# Fitting a nanobody to a SprT-like domain-containing protein

How do you grip a surface that is both acidic and greasy? This site on a SprT-like domain-containing protein mixes glutamates and aspartates with strands bearing aromatic and aliphatic side chains. A binder has to cover the nonpolar parts without leaving charged groups cut off from both water and partners.

The target sequence: MRTEKTVDDLCRKWQTLLRLRDWDIHVELFSAREFSEEDRQGEVFYDISTGQAIIHLLDVDAKLDTPFPYDLEKVLVHELLHLHFAIFEPEKEDSLRHDLWERTVEKMAQVMLRLHRQDNTEDGGR

The starting nanobody: QVQLQESGGGSVQAGGSLKLSCAASGRLTAGTVLGWFRQAPGQDREFVATILSRRFPIYADSVKGRFTISRDNAKNTGYLQMNSLKPEDTAVYYCAAREATGRGLFGEYDYWGQGTQVTVSS

The predicted pose of the binder on its target:
Amino acid sequence: MRTEKTVDDLCRKWQTLLRLRDWDIHVELFSAREFSEEDRQGEVFYDISTGQAIIHLLDVDAKLDTPFPYDLEKVLVHELLHLHFAIFEPEKEDSLRHDLWERTVEKMAQVMLRLHRQDNTEDGGR
Amino acid sequence: QVQLQESGGGSVQAGGSLKLSCAASGRLTAGTVLGWFRQAPGQDREFVATILSRRFPIYADSVKGRFTISRDNAKNTGYLQMNSLKPEDTAVYYCAAREATGRGLFGEYDYWGQGTQVTVSS
């Protein structure tokens, strides 16, 4: 079971790795029913002019009704990447462009996380 | 679409405490931003506090350290704990809410309660 402190530490690590130290980012664990839309694993709200953001992550102890595994760290990286691309995000009524946008952010998150984990498991040999 | 009803107002002597409640008719989610505003007679409505999620409150300077905003999403209720009350805190207090329409952290409040009177006598 993860705590808010453990998730806060993970967020600070990835803020550093992703060069997001100029953002004031708050992370919270939410139950599935607390999300704006059900079936979400993460969401981010932000304000570019103040550099403030709130990230909500699904509590890993929440019951998931999905065949796909839940990777909280990857979801966090996904939401953090939205902050780098915030000024380019499509209007939500353009659903096709918005869907393609989300897929792109997700692919980047998966690649970045895979490379980070590979580097750590090889014990610095790269 | 959200209806808000304040309660807990009343009269108290300076230095006292009151706890206001804001009951929402709908489900409070991460996308629902709650706030408290107040209006004294002859004055403009002024911001008091907002809570963007469970752990991210923002306060007006005049109440920081004395007031605490909170929310209980399971009970669809927001709260404003007011301590060390002063006569200048006398006002009608309004609960307000905004539903997120994208990823915006801030925005105008769309739903307002009818208000509850707080009177602080010296």

Residues are numbered sequentially along each chain, not by an antibody scheme, and CDR1, CDR2 and CDR3 are the nanobody's binding loops. Each round makes substitutions in the parent, the best design so far, and is judged against it. All structures and binding changes here are computed, and none has been checked by measurement.

## The loops around the target's strands

Round 1. Does R55V in CDR2 improve binding, or is it a liability? Prediction: it's a liability.

The parent's Arg55 forms salt bridges with target Glu4 and Asp8 and hydrogen-bonds to the backbone of target Val27. Valine is too short and nonpolar to do either job, which probably explains the loss, although the variant cannot be placed reliably on the target.

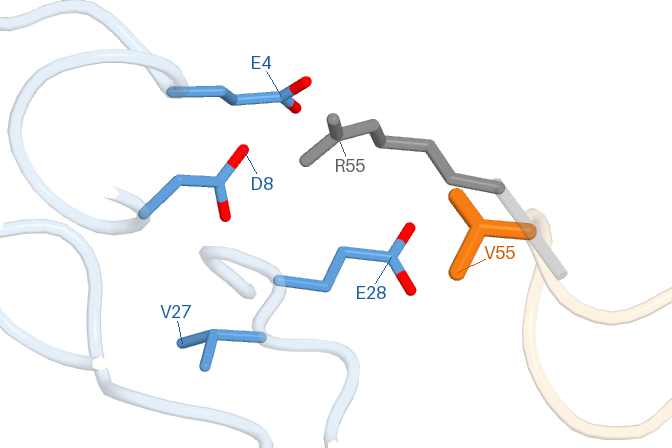
R55V beside target Glu4, Asp8, Val27 and Glu28, with the old side chain gray, the new one orange and target residues blue. These views use one predicted model apiece and draw its polar contacts as dashes; only those that persist from model to model count as bonds in the text.

Round 2. What is the expected outcome of G102S with L105F in CDR3? Prediction: probably diminished binding.

Binder Gly102 only grazes target Phe45, but Leu105 nestles among target Phe45, Tyr46, Asp47, Gln52 and Ile54. A rigid ring may not fit there, or serine may restrict the loop. With no dependable model of the variant, both explanations stay open.

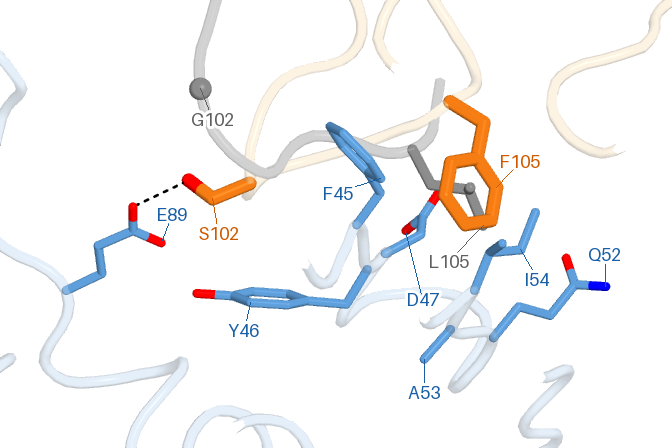
L105F and G102S near target Phe45, Tyr46, Asp47, Gln52 and Ile54.

Round 3. How does T29R in CDR1 with S53L in CDR2 look for binding? Prediction: very poor; binding deteriorates sharply.

In the parent, Thr29 rests against target Phe35 and Ser36, while Ser53 hydrogen-bonds to target Glu28 and touches target Ile54. Both replacements are bulkier, and leucine has no hydroxyl to offer. Crowding is plausible, but the new arrangement is uncertain.

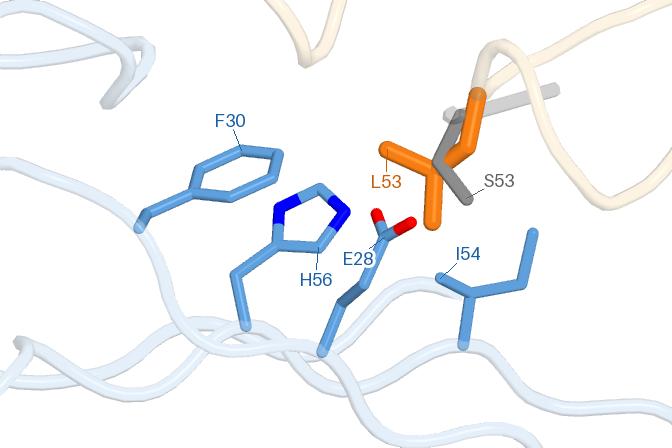
S53L among target Glu28, Phe30, Ile54 and His56.

Round 4. Would one expect R103Y with G104N in CDR3 to weaken binding? Prediction: no, comparable binding is anticipated.

Binder Arg103 forms salt bridges with target Glu79, Glu89 and Glu102. Tyrosine gives these up and lies against target Tyr46 and Glu91, while binder position 104 stays peripheral. Shifts elsewhere may compensate, including a new hydrogen bond from the backbone of binder Ala30 to target His56. The parent is retained.

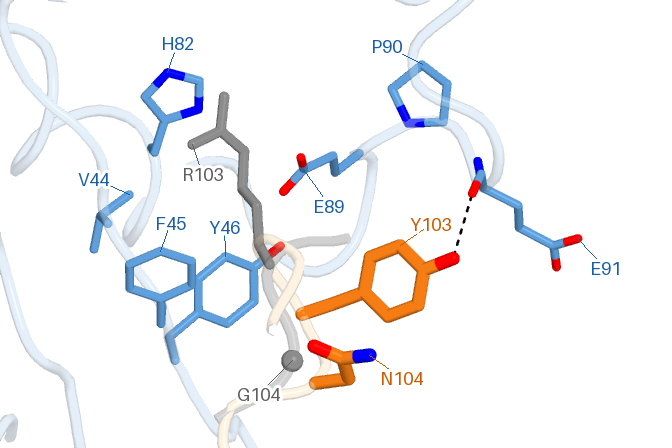
R103Y and G104N with target Tyr46, His82, Glu89 and Glu91.

## CDR1 and CDR2 along target His26 to Glu34

Round 5. How does F56I in CDR2 alter recognition of the target? Prediction: recognition worsens.

Binder Phe56 lies against target His26 and Ile54. Isoleucine is also hydrophobic, but it is shorter and branches next to the backbone, so shape may matter more than greasiness. Its own contacts cannot be assigned with confidence.

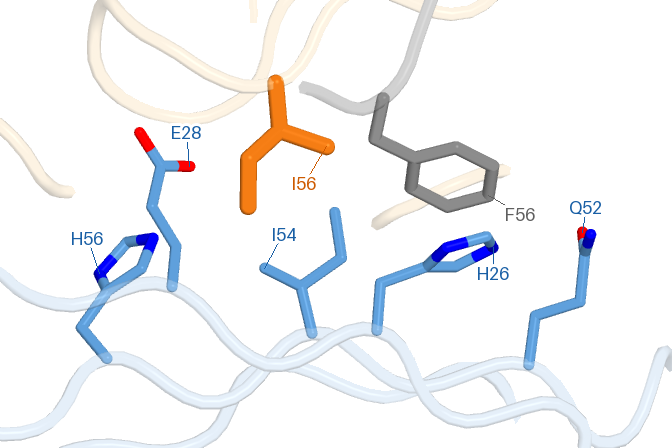
F56I near target His26, Glu28 and Ile54.

Round 6. Is R27W in CDR1 a help or a liability? Prediction: a liability.

Binder Arg27 donates a hydrogen bond to the backbone of target Arg33. Tryptophan carries its donor on a stiff, bulky ring and may be unable to reach the same spot, though the modelling settles on no clear arrangement.

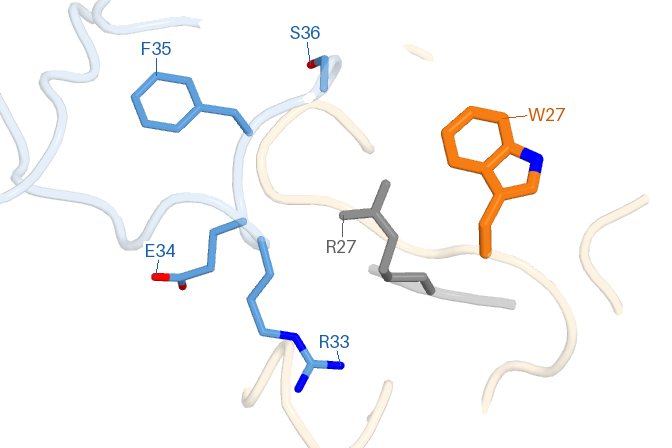
R27W, with the variant overlaid on the parent's pose, beside target Arg33, Glu34, Phe35 and Ser36.

Round 7. What should we expect from R54H in CDR2? Prediction: probably much weaker binding.

Binder Arg54 pairs with target Glu34, hydrogen-bonds to the backbone of target Leu29 and leans on target Phe30. Histidine is shorter and mostly uncharged. No trustworthy complex emerges, but the large drop suggests that this position needs both reach and positive charge.

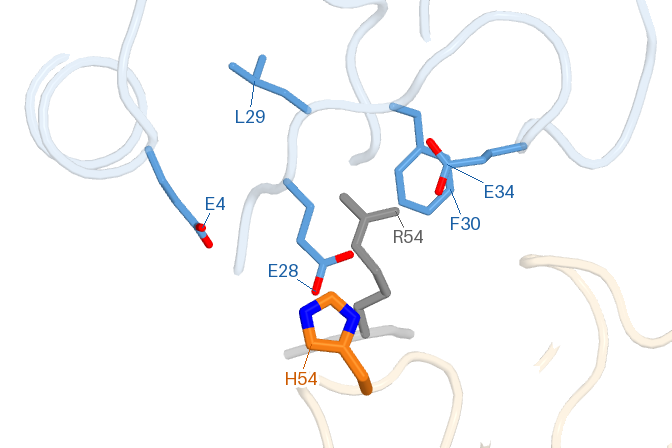
R54H with target Glu28, Leu29, Phe30 and Glu34.

## The interface rim and the acidic patch facing CDR2

Round 8. How does G104Q in CDR3 look for binding? Prediction: promising; binding improves.

Glutamine, like the glycine before it, only brushes target Phe45 and Tyr46, so the contacts do not explain the gain. Replacing a flexible glycine might steady the loop, although asparagine brings no net gain alongside R103Y in round 4. G104Q is carried forward into the new parent.

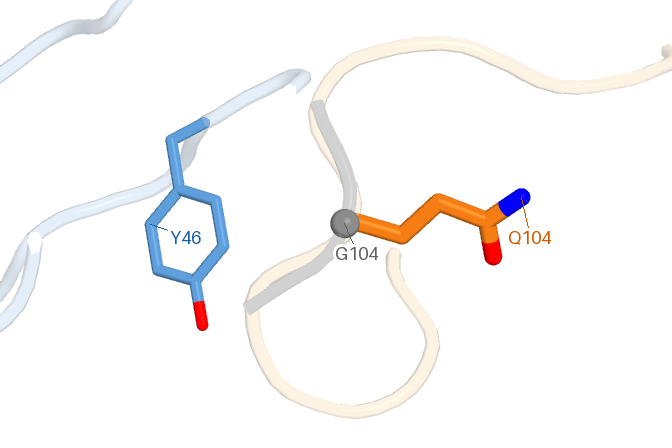
G104Q beside target Tyr46.

Round 9. Would one expect R55V with I58E, both in CDR2, to bind less well than this parent? Prediction: yes, weaker binding is anticipated.

Binder Val55 still touches target Glu28, but the salt bridges to target Glu4 and Asp8 are gone, as is the hydrogen bond to target Val27. Binder Glu58 gains a hydrogen bond to target Gln52, apparently too little to offset a substitution that is also costly alone.

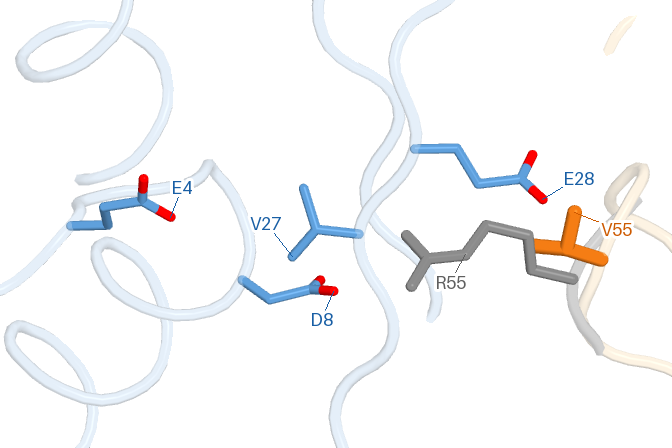
R55V facing target Glu4, Asp8, Val27 and Glu28.

Round 10. How does I58E alone alter recognition? Prediction: recognition is essentially unchanged.

Neither isoleucine nor glutamate keeps a lasting contact with the target here, and the hydrogen bond to target Gln52 does not persist. This points to R55V as the source of the previous loss. The parent keeps Ile58.

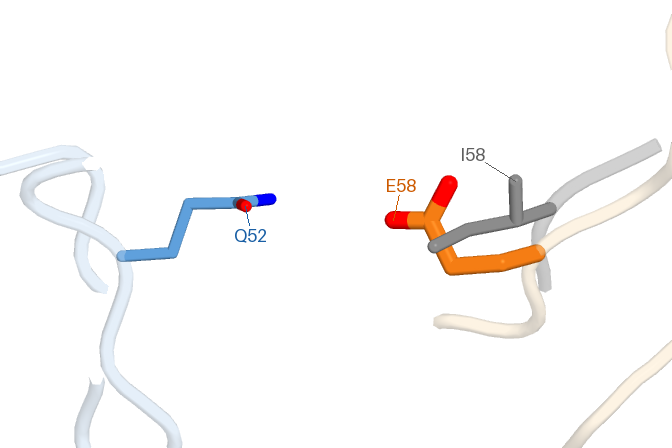
I58E near target Gln52.

Round 11. Does R54V with F56N in CDR2 improve binding, or is it a liability? Prediction: it's a severe liability.

Binder Val54 loses hold of the target, giving up arginine's salt bridges to target Glu28 and Glu34. Binder Asn56 touches target Ile54 and hydrogen-bonds to target His56, but leaves target His26. Binder Arg55 and framework Asn73 also lose hydrogen bonds, suggesting that the pair loosens the whole neighbourhood.

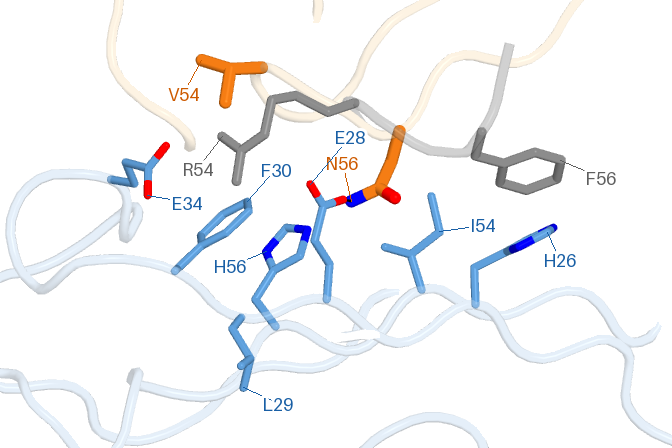
F56N and R54V with target His26, Glu28, Glu34, Ile54 and His56.

## Around target Glu28 and Phe45

Round 12. What is the expected outcome of S53G in CDR2 with A100L in CDR3? Prediction: probably improved binding.

Binder Gly53 gives up serine's hydrogen bond and only skims target Glu28 and Phe30. Binder Leu100 sits on target Phe45, as alanine does, while binder Leu105 loses touch with target Asp47. The larger side chain at 100 may cover more of the ring, or glycine may let CDR2 settle, but their effects cannot be separated. Both join G104Q in the parent.

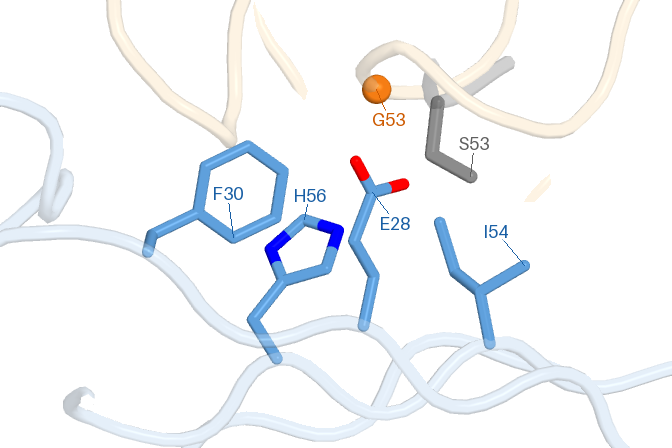
S53G among target Glu28, Phe30, Ile54 and His56.

Round 13. How does G53E look for binding? Prediction: very poor; binding falls steeply.

The new glutamate reaches target Ile54 and His56, but brings its negative charge close to target Glu28. Binder Arg55 also stops packing against that residue. Repulsion in a confined space is the likely cause, and it appears to outweigh the added contact.

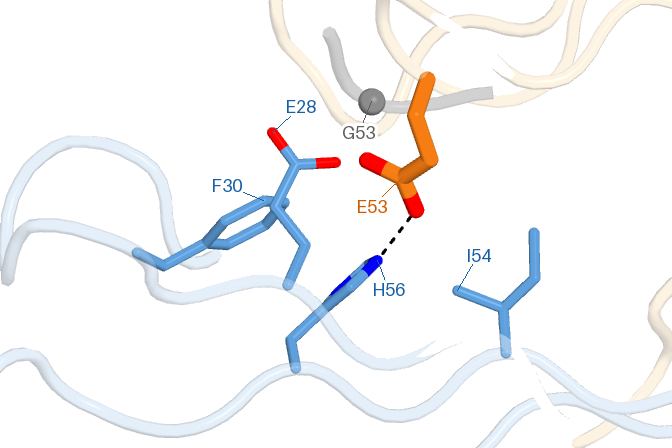
G53E beside target Glu28, Phe30, Ile54 and His56.

Round 14. Would one expect L100K with L105T in CDR3 to weaken binding? Prediction: yes, and by a wide margin.

Both parent leucines touch target Phe45, and Leu105 extends across target Tyr46, Gln52 and Ile54. Lysine brings charge to this largely nonpolar patch, while threonine is smaller and more polar. Lost hydrophobic packing is a reasonable inference, though the variant's placement is unresolved.

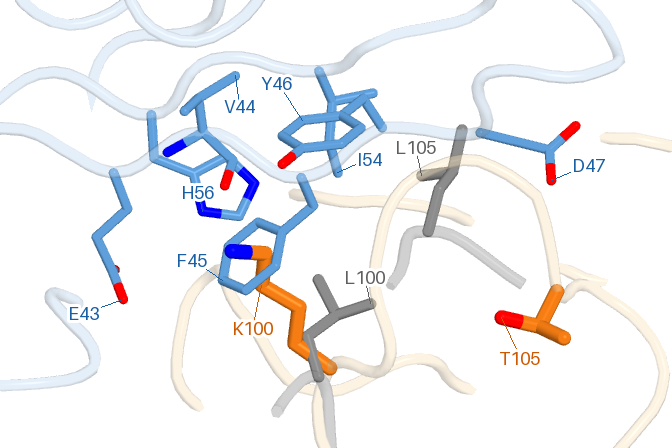
L105T and L100K, with the variant overlaid on the parent's pose, near target Phe45, Tyr46 and Ile54.

## The flanks near target His26 and Tyr46

Round 15. How does F56L in CDR2 with R103H in CDR3 alter recognition? Prediction: recognition stays about the same.

Binder Leu56 preserves the contact with target His26. Binder His103 loses the salt bridges but stays against target Tyr46, His82 and Glu89, adding contact with target Trp101 and a hydrogen bond to the backbone of target Val44. As in round 4, a ring seems able to stand in for the charge. Neither substitution is kept.

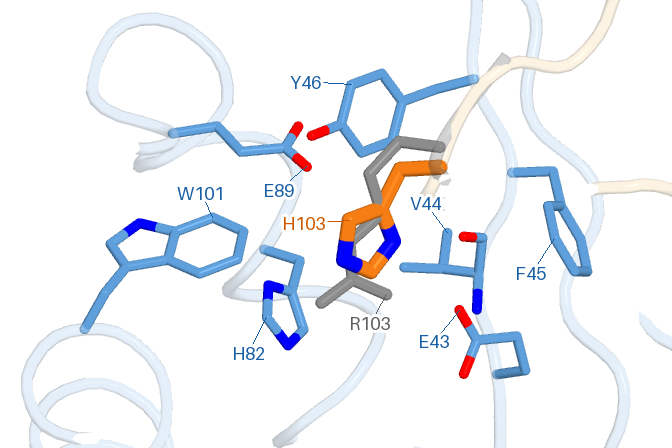
R103H with target Val44, Tyr46, His82, Glu89 and Trp101.

Round 16. Does G53D with F56V in CDR2 help binding or hurt it? Prediction: it hurts badly.

The parent's Gly53 sits by target Glu28, and its Phe56 rests on target His26. Aspartate could repeat the repulsion inferred in round 13, while valine branches next to the backbone like the isoleucine of round 5. Either could contribute, and there is no reliable structure to check.

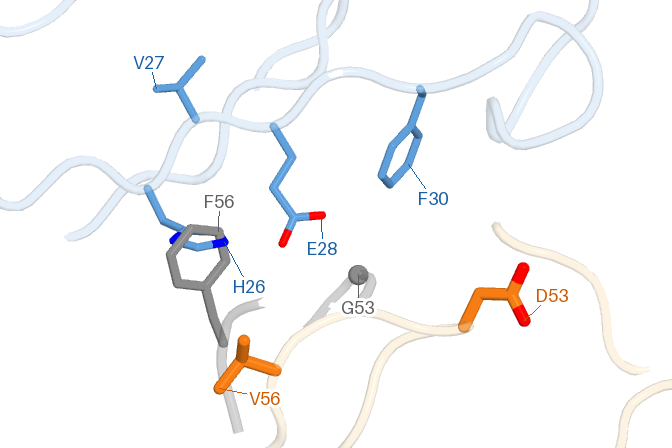
F56V and G53D near target His26, Val27, Glu28 and Phe30.

Round 17. What should we expect from L28M in CDR1 with T101D in CDR3? Prediction: probably unchanged binding.

Binder position 28 makes no sustained target contact as leucine or methionine, and position 101 only grazes target Phe45 before and after. Such marginal involvement may explain why even a new charge is tolerated. The parent stands.

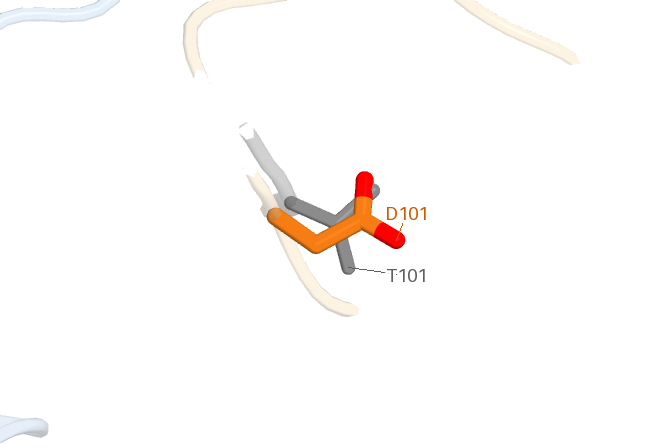
T101D, with no target residue close enough to be drawn.

## What this target wants from a binder

The best design is the one from round 12, carrying S53G, A100L and G104Q. It is predicted to bind far better than the starting nanobody, with moderate confidence in the modelled interface.

Its sequence: QVQLQESGGGSVQAGGSLKLSCAASGRLTAGTVLGWFRQAPGQDREFVATILGRRFPIYADSVKGRFTISRDNAKNTGYLQMNSLKPEDTAVYYCAARELTGRQLFGEYDYWGQGTQVTVSS

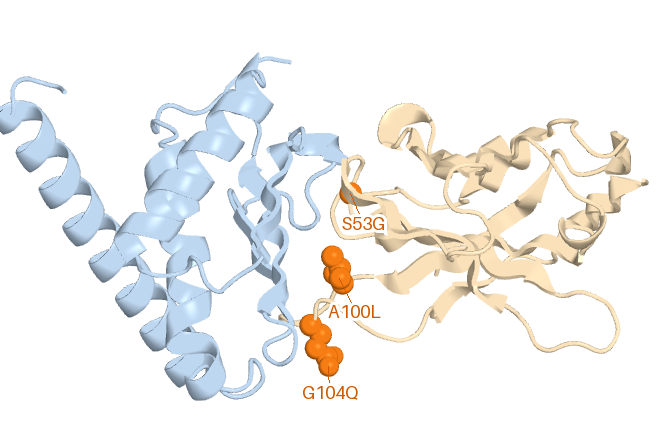
The final complex, with the target pale blue, the binder pale orange and side chains that differ from the start shown as orange spheres.

The predictions favor long, positive side chains in CDR2: Arg54 for target Glu28 and Glu34, and Arg55 for target Glu4 and Asp8. In CDR1, they prefer Arg27, which reaches the target's backbone, to tryptophan.

They also favor hydrophobic cover for the strands, with binder Leu100 and Leu105 around target Phe45 and binder Phe56, or possibly leucine, on target His26. Glutamine is preferred to glycine at binder position 104, for reasons the contacts leave unclear. Binder position 103 looks adaptable despite its salt bridges, accepting tyrosine or histidine in the pairs tried.

The modelled results argue against shortening the CDR2 arginines, putting a beta-branched residue at binder position 56, or making both CDR3 leucines polar. They also favor keeping binder position 53 small and uncharged, since every variant with a bulky or acidic residue there, beside target Glu28, is predicted to bind far worse.